A minibinder interface on a DUF2023 family protein

The binder covered a mixed helical and strand surface on its target, a DUF2023 family protein from the PVC group. This surface ran from the N-terminal helix, across the strands and a patch rich in leucine and tyrosine, to a helix bearing arginine, lysine and glutamine. Every structure and every verdict on binding came from a computed prediction, not a measurement.

Target sequence: MQVFGHHVYEYRKGLRNLVLHTVRADELHAAIHRLELAEIEYQTYPVKNTDRVNIFFGAKESVDVIRVIGKDDLNHYTPEEDFMLGTMLGYDRRQQCVRYLEQRVKWEKRQAQSTEKSDVLDRGC

Starting minibinder, 91 residues: SIDEVIFAMIEKMVRDLGAQVGLDPSDVRSIAELLFDLLKNGGDEEALKEYLYDLFRAKGAYPFAAQFVVNEIFDGLEEISEEYEEMKRQQ

Here is the predicted structure of the unmutated complex.
């Protein structure tokens, strides 16, 4: 809960507009209560096969984007969603661009492999 | 011993957070050993962060998930480090 408290402080100071933090299930109600008392928007997603829960919290508009994406598994994002999340969380912007370009290439290779049996010549449309 | 307790705390943290990036038990223990060594003996923290990011990427984690889990691990290590110092003072 100490790290969670520091994240709430950083949000209140305007240093971050969206936070993602993982809490234990037995800490969840205390964390949510604190966010509700502070009138901070949030969305939770359980971490599959663990006693952990991911909490997105911050500005309403940022949390609404998370809700529109609506994915509880951080490894099911498209390259574009991954870029959006990293950028909204305040990761280094130039680094996020580099990572997006790398992930985009890998994504296209995986898509080409899955369609290779039926339409190899139509890749790039 | 205090060291054994701290190592167990680190290992549990790595196991729980690492579930999001597909770590297996041998990865968890190896990472916990690296983190405990950093905490006890110091070292190049940024190099270890880059190593873990690359490891998680090699396990198939997407860039966002890999970076997020690295960040959570080091936030958790800071908390464990404070606990370690407190336990040593009470000894």
């Amino acid at each position: 809960m100490q790290v969670f408290g520091h994240h709430v402080y950083e949000y209140r100071k305007g240093l971050r507009n969206l936070v993602l933090h993982t809490v234990r299930a037995d800490e969840l109600h205390a964390a949510i209560h604190r966010l509700e008392l502070a009138e901070i928007e949030y969305q939770t997603y359980p971490v599959k096969n663990t006693d952990r829960v991911n909490i997105f919290f911050g500005a309403k508009e940022s949390v609404d984007v998370i809700r529109v994406i609506g994915k509880d598994d951080l490894n099911h994002y498209t390259p574009e969603e991954d870029f959006m999340l990293g950028t909204m969380l305040g990761y280094d912007r130039r680094q996020q661009c580099v990572r997006y370009l790398e992930q985009r290439v890998k994504w296209e290779k995986r898509q080409a492999q899955s369609t290779e049996k039926s339409d190899v010549l139509d890749r790039g449309c | 011993s205090i060291d054994e307790v701290i190592f167990a705390m680190i290992e549990k943290m790595v196991r729980d957070l690492g579930a999001q990036v597909g770590l297996d038990p041998s990865d968890v223990r190896s990472i916990a050993e690296l983190l405990f060594d950093l905490l006890k003996n110091g070292g190049d923290e940024e190099a270890l962060k880059e190593y873990l990011y690359d490891l998680f990427r090699a396990k198939g984690a997407y860039p966002f998930a890999a970076q997020f889990v690295v960040n959570e691990i080091f936030d958790g290590l800071e908390e464990i480090s404070e606990e370690y110092e407190e336990m040593k003072r009470q000894q």

Binder helix 4 supplied most of the starting interface, with F64 and F68 against the target's leucines and a run of acidic residues extending toward its N-terminus. Helix 1 lay beside the target's strands, while helix 3 reached target R99 and Q103. Each mutant was made from and compared with the baseline, meaning the best design up to that point.

1. The first mutant carried A19D/E82R. In the starting design, A19 on helix 1 grazed target T50, and E82 on helix 4 hydrogen-bonded to target Q2. The variant was predicted to bind far less strongly. It could not be placed reliably on the target, so no contacts were available to explain the loss or assign it to either change of charge.

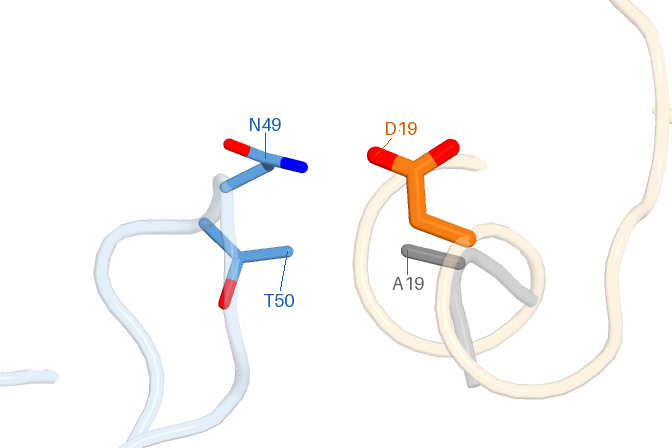
A19D near target N49 and T50, with the mutant laid onto the baseline pose, the old side chain in gray, the new one in orange and target residues in blue. These views use one predicted model apiece and draw its polar contacts as dashes; a bond that most other predictions lack is treated as absent in the text.

2. P63H/E79S changed two sites on helix 4, where P63 rested against target D82, R99 and Q103, and E79 touched target V3 and hydrogen-bonded to its backbone. The prediction was a much poorer binder than the baseline. H63 formed hydrogen bonds with target Q96 and R99, but S79 scarcely reached V3, and binder R57 lost its bond to Q103. Serine may have been too short to secure the target's N-terminus, although the histidine could also have contributed.

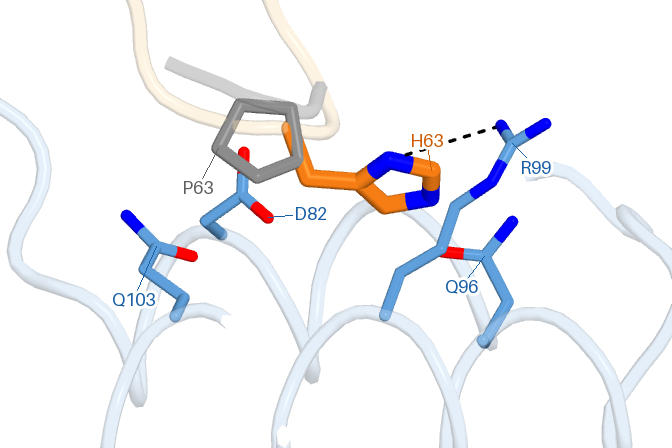
P63H with target D82, Q96, R99 and Q103.

3. Y53E/F64Y was examined next. Y53 on helix 3 lay against target R99 and hydrogen-bonded to it, while F64 sat in a pocket formed by target L20, L74, Y77, D82, L85, L89 and Y91. Predicted binding was diminished. E53 made no lasting contact, despite a charge complementary to arginine, and Y64 left the leucines to lie against D82, G86 and Q96. Either loss of packing could have been responsible.

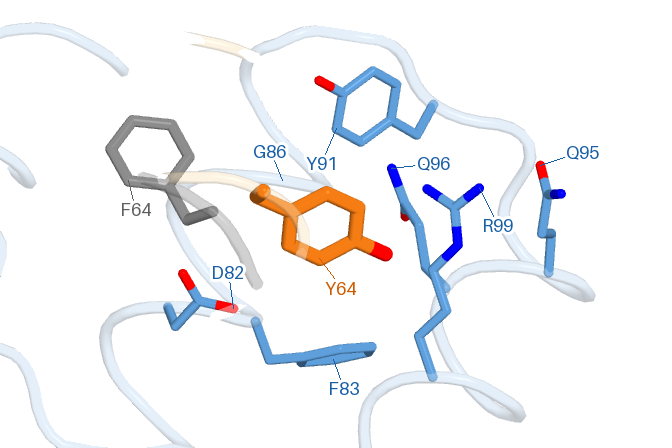
F64Y among target D82, G86, Y91, Q96 and their neighbors.

4. P63S replaced only the proline at the start of helix 4, beside target D82, R99 and Q103. In this variant, the modelled association was about as strong as in the baseline, which was retained. S63 still touched R99, and its backbone hydrogen-bonded to D82 and Q103. Binder R57 exchanged its bond to Q103 for a salt bridge with target E102, and binder Y62 gained a hydrogen bond to target R110. The proline ring therefore appeared dispensable when a small polar residue took its place.

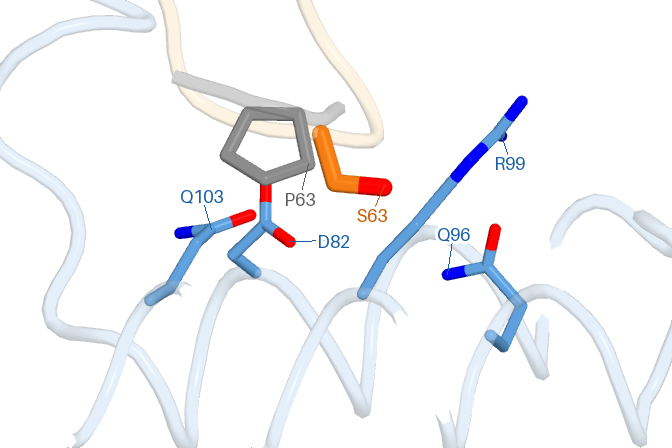
P63S with target D82, Q96, R99 and Q103.

5. Y62L/F64Y paired the pocket tyrosine with a mutation in the loop before helix 4, where Y62 contacted target N75 and Y77 and hydrogen-bonded to N75. According to the prediction, recognition of the target was probably left intact, and the baseline stayed the same. L62 lacked those hydrogen bonds but touched target N75, Y77, D82 and Q103. Y64 again left the leucines, this time contacting target D82, F83, G86, Y91 and Q96 and bonding to the Q96 backbone. Tyrosine was thus tolerated in this pairing, perhaps because the new contacts offset those lost.

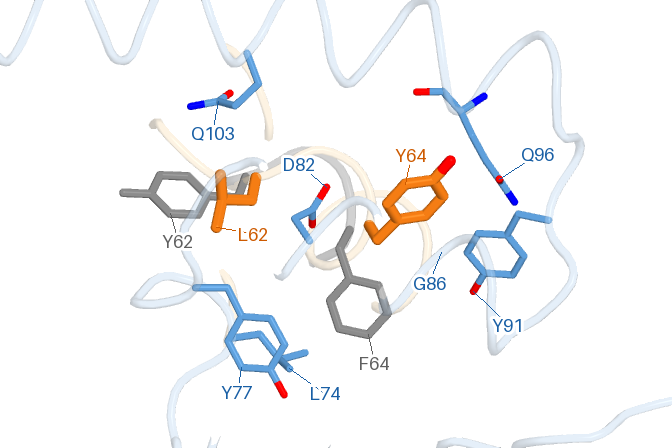
Y62L/F64Y with target L74, Y77, D82, G86, Y91, Q96 and Q103.

6. F64H/A65M altered the pocket phenylalanine and the adjacent alanine, which lay against target L74. This variant was expected to bind far less strongly. H64 hydrogen-bonded to target D82 and Q96 but touched none of the leucines. M65 kept the contact with L74, whereas binder F68 lost it. A polar ring may have suited the largely nonpolar pocket poorly, or methionine may have crowded F68; the two effects could not be separated.

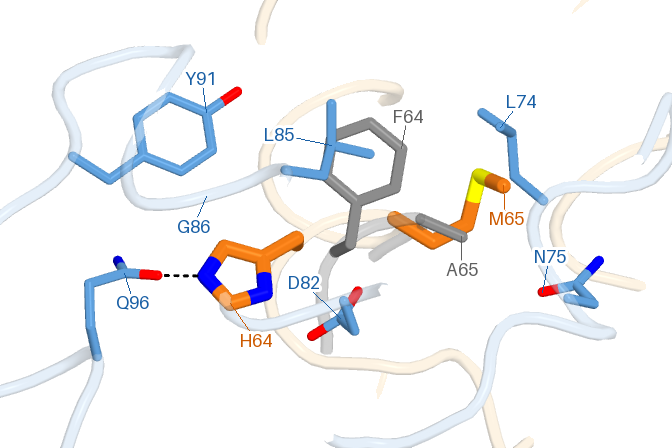
F64H/A65M with target L74, N75, D82, L85, G86, Y91 and Q96.

7. Q20L/A61S affected helix 1 and the loop before helix 4. Q20 touched target V47 and hydrogen-bonded to target N54, while A61 only brushed target N75. The computed result was a poorer binder than the baseline. L20 preserved the V47 contact and a backbone bond to N75 but could not bond to N54. S61 remained peripheral, and binder R57 lost its bond to target Q103. Removal of the glutamine amide was a plausible cause, though it was not tested alone.

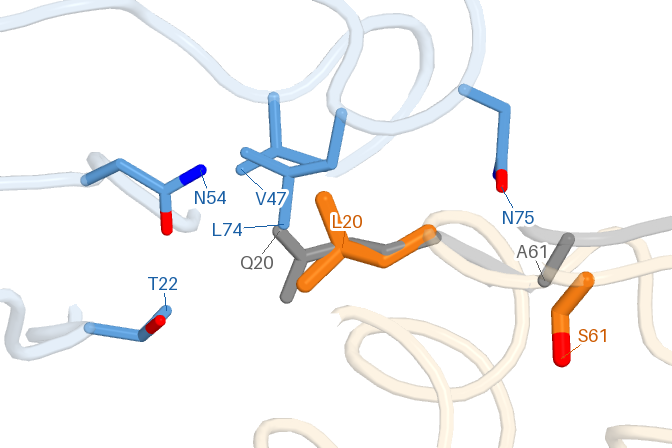
Q20L/A61S with target T22, V47, N54, L74 and N75.

8. F64W enlarged the aromatic side chain that occupied the target's leucine-lined pocket. Modelled binding was sharply reduced. W64 still reached target L20, L74, L85 and Y91 and hydrogen-bonded to D82. Nearby, however, binder Y53 and R57 lost their bonds to target R99 and Q103, and binder P63 parted from D82. The indole was probably too bulky to fit without disturbing its neighbors.

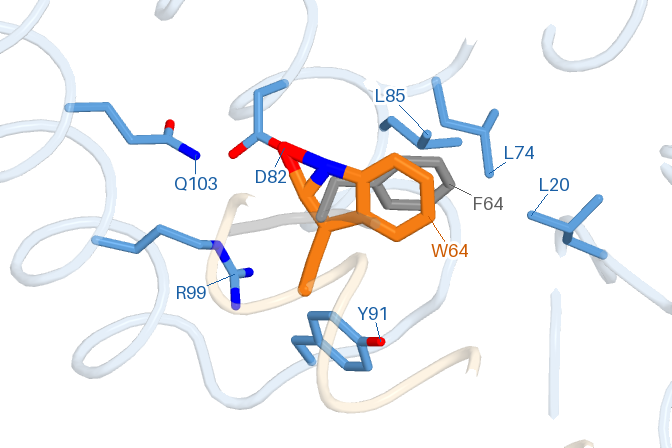
F64W with target L20, L74, D82, L85, Y91, R99 and Q103.

9. D75V replaced a helix 4 aspartate that lay against target V3. In this variant, the predicted association was far weaker than in the baseline. V75 touched target H6 instead, and binder E79 also lost its packing against V3. This suggested that the helix had shifted along the target's N-terminus, where a short acidic side chain may have helped to position it.

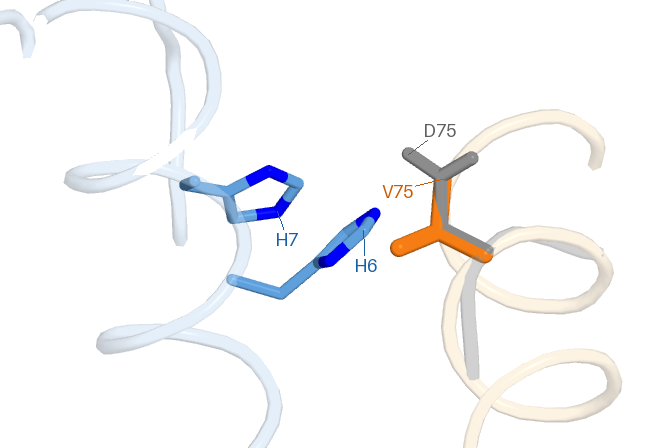
D75V near target H6 and H7, with the old binder laid onto the new pose.

10. N71F introduced a ring midway along helix 4, where the asparagine made only glancing contact with target Y91. By the calculation, recognition was probably unchanged, and the mutation was not carried forward. F71 settled against Y91, and binder D75 gained a hydrogen bond to target H7. The site seemed to have room for a large hydrophobic group without rewarding it.

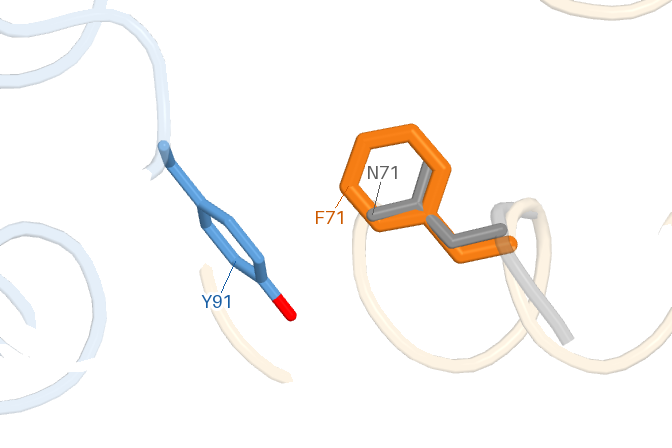
N71F beside target Y91.

11. L17K/A65V changed two nonpolar contacts, L17 on helix 1 against target T22 and A65 on helix 4 against target L74. The variant was predicted to bind much less strongly, and no dependable arrangement of the complex emerged. Burial of a lysine charge or crowding by the branched valine was conceivable, but there were no contacts by which to judge.

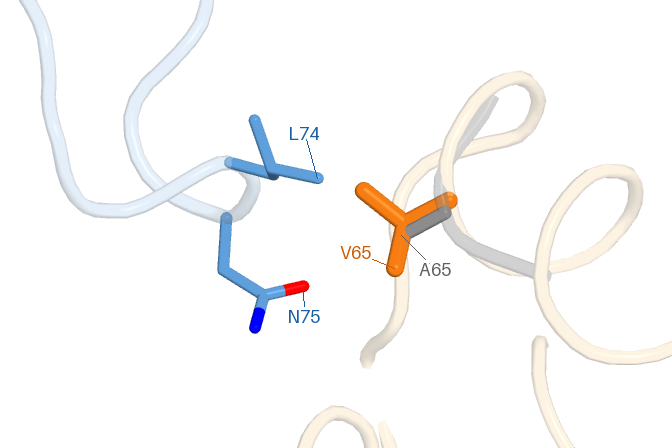
A65V beside target L74 and N75.

12. F64M put an unbranched side chain in place of the ring that contacted the target's pocket leucines, Y77, D82 and Y91. The prediction was a better binder, and this mutant became the baseline. M64 kept the backbone bond to D82 and lay against D82, L85, G86 and Y91, giving up the rest of the pocket. Elsewhere, binder Y62 and N71 gained hydrogen bonds to target R110 and Y91, respectively, and binder F68 took over from L17 in packing against target T22. Flexible and nonpolar, methionine may have let the surrounding interface settle better than any of the rings tried here.

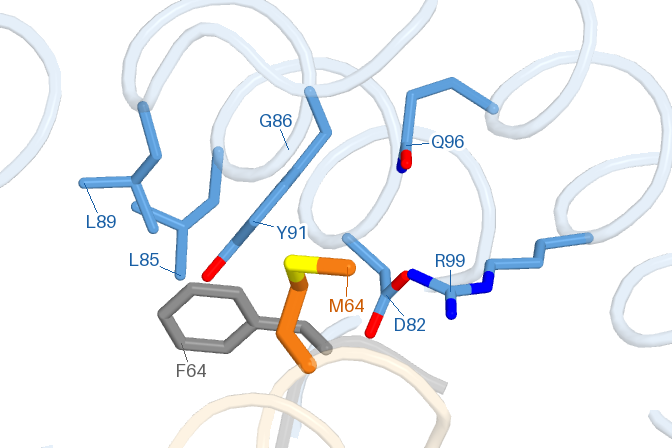
F64M with target D82, L85, G86, L89, Y91, Q96 and R99.

13. F68E was then examined on the new baseline, in which this helix 4 phenylalanine covered target L20, H21, T22, N54 and L74. Computed binding was greatly diminished, and the binder's position became uncertain. The mutation probably removed important packing while forcing a carboxylate against leucines that could not compensate for its lost hydration.

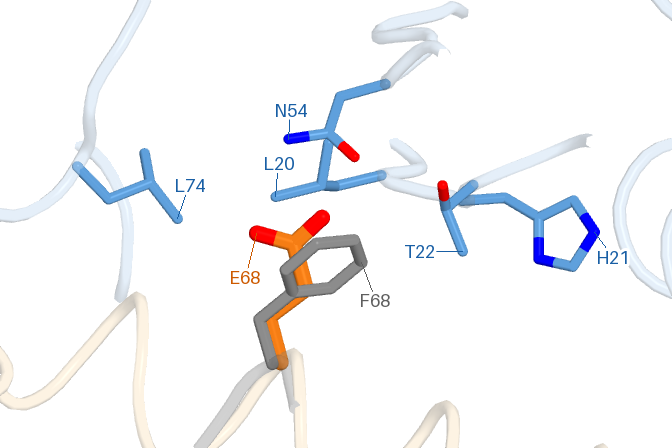
F68E laid onto the baseline pose, with target L20, H21, T22, N54 and L74.

14. P63R/F68S exchanged the same phenylalanine for serine and placed arginine where proline met target D82, R99 and Q103. In this variant, the association was predicted to be far weaker, again without a trustworthy placement. Loss of the ring would fit the result for F68E, although a new positive charge near R99 might have added to the cost.

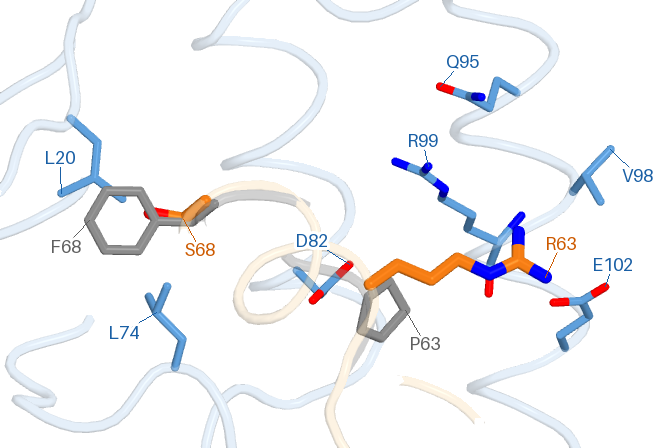
P63R/F68S laid onto the baseline pose, with target residues including L20, L74, D82, R99 and E102.

15. A19P/N71D changed the helix 1 alanine that skimmed target T50 and the helix 4 asparagine that now hydrogen-bonded to target Y91. According to the prediction, the pair probably enhanced recognition, and both mutations joined F64M in the baseline. P19 rested against T50, and D71 both bonded to and packed against Y91, although binder Y62 lost its bond to target R110. The proline ring may have filled a small gap, and the carboxylate may have been a better partner for the tyrosine hydroxyl, but neither mutation could be credited alone.

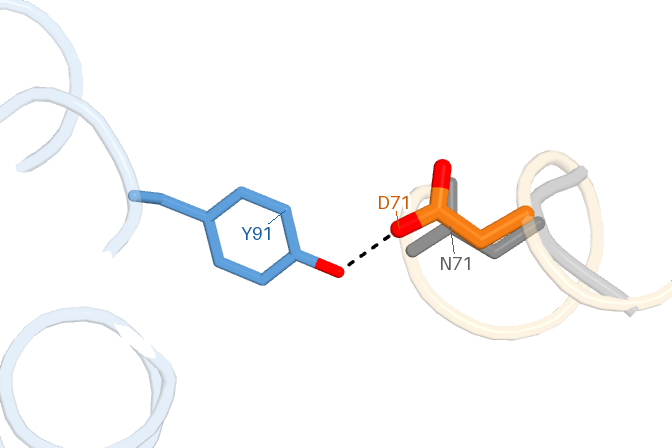
N71D beside target Y91.

16. D75K/E79M removed two acidic groups from helix 4. Both residues touched target V3, with D75 hydrogen-bonded to target H7 and E79 to the backbone of target Q2 and V3. The variant was expected to bind far less strongly. K75 still bonded to H7, but M79 merely lay against Q2 and V3. Binder E72 lost its hold on target H21, and binder Y62 its bond to the backbone of target N75. Together with the earlier mutants at these positions, this suggested a preference for carboxylates opposite the target's N-terminus.

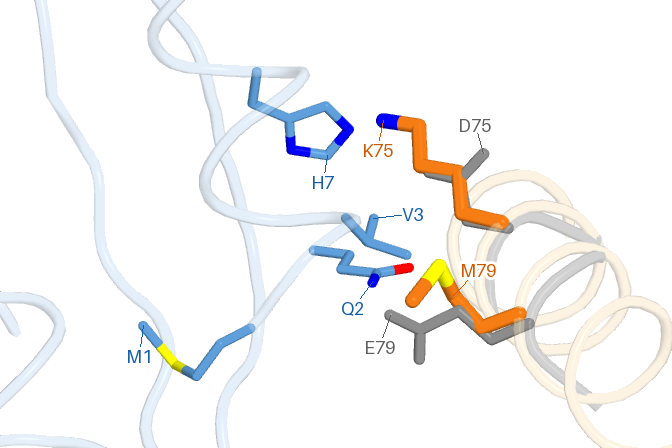
D75K/E79M with target M1, Q2, V3 and H7.

17. L17D/R57Y altered the flanking helices. L17 was by now only marginally in contact with target T22, while R57 on helix 3 hydrogen-bonded to target Q103 and sat near the like charge of target K106. The modelled result was a poorer binder than the baseline. D17 formed a salt bridge with target R52, and Y57 kept the Q103 bond while resting against K106. However, binder F68 lost its packing against target T22 and N54, as did binder E72 against T22. Loosening over the strands may have outweighed the gains at the edges.

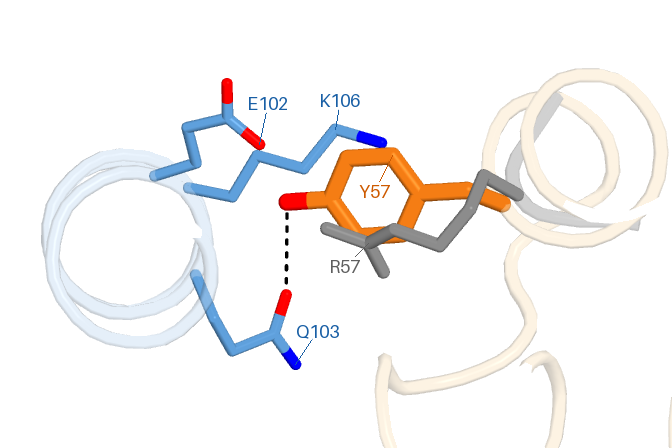
R57Y with target E102, Q103 and K106.

The best design overall was mutant 15, which carried A19P/F64M/N71D. It had a confidently modelled interface and was predicted to bind far better than the starting design.

Final sequence: SIDEVIFAMIEKMVRDLGPQVGLDPSDVRSIAELLFDLLKNGGDEEALKEYLYDLFRAKGAYPMAAQFVVDEIFDGLEEISEEYEEMKRQQ

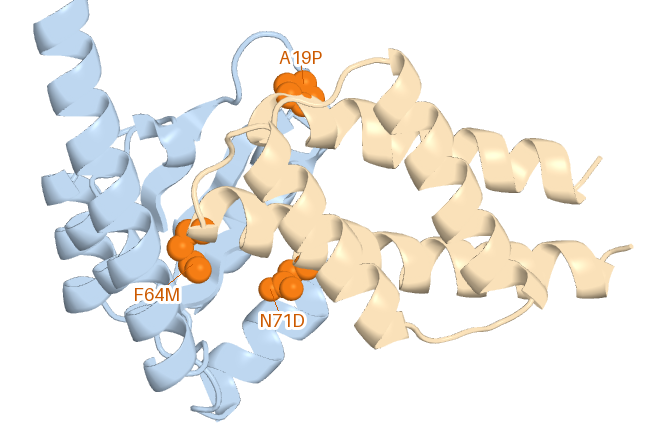
The final complex, with the target in pale blue, the binder in pale orange and the A19P/F64M/N71D side chains as orange spheres.

Taken together, the predictions favored a binder whose helix 4 offered nonpolar side chains to the center of the site and acidic ones toward the target's N-terminus. Binder position 64 was best served by methionine against target L85, G86 and Y91, and position 68 by retaining phenylalanine over target L20 and L74. Binder E72, D75 and E79 supplied hydrogen bonds to target H21, H7 and the N-terminal backbone, with the most direct evidence for keeping D75. Proline at 19 and aspartate at 71 were favored as a pair. Less certainly, since the evidence came from double mutants, the predictions supported keeping binder Q20 against target N54, Y53 against target R99, leucine at 17 and alanine at 65.

The clearest changes to avoid were tryptophan at binder position 64, glutamate at 68 and valine at 75. Histidine at 64, large residues at 63 and loss of the carboxylate at 79 also fared badly, though only tested in combination, whereas serine at 63 and phenylalanine at 71 were tolerated. A new hydrogen bond or salt bridge was not enough to raise predicted binding, and several mutants that gained one lost established contacts elsewhere along the interface.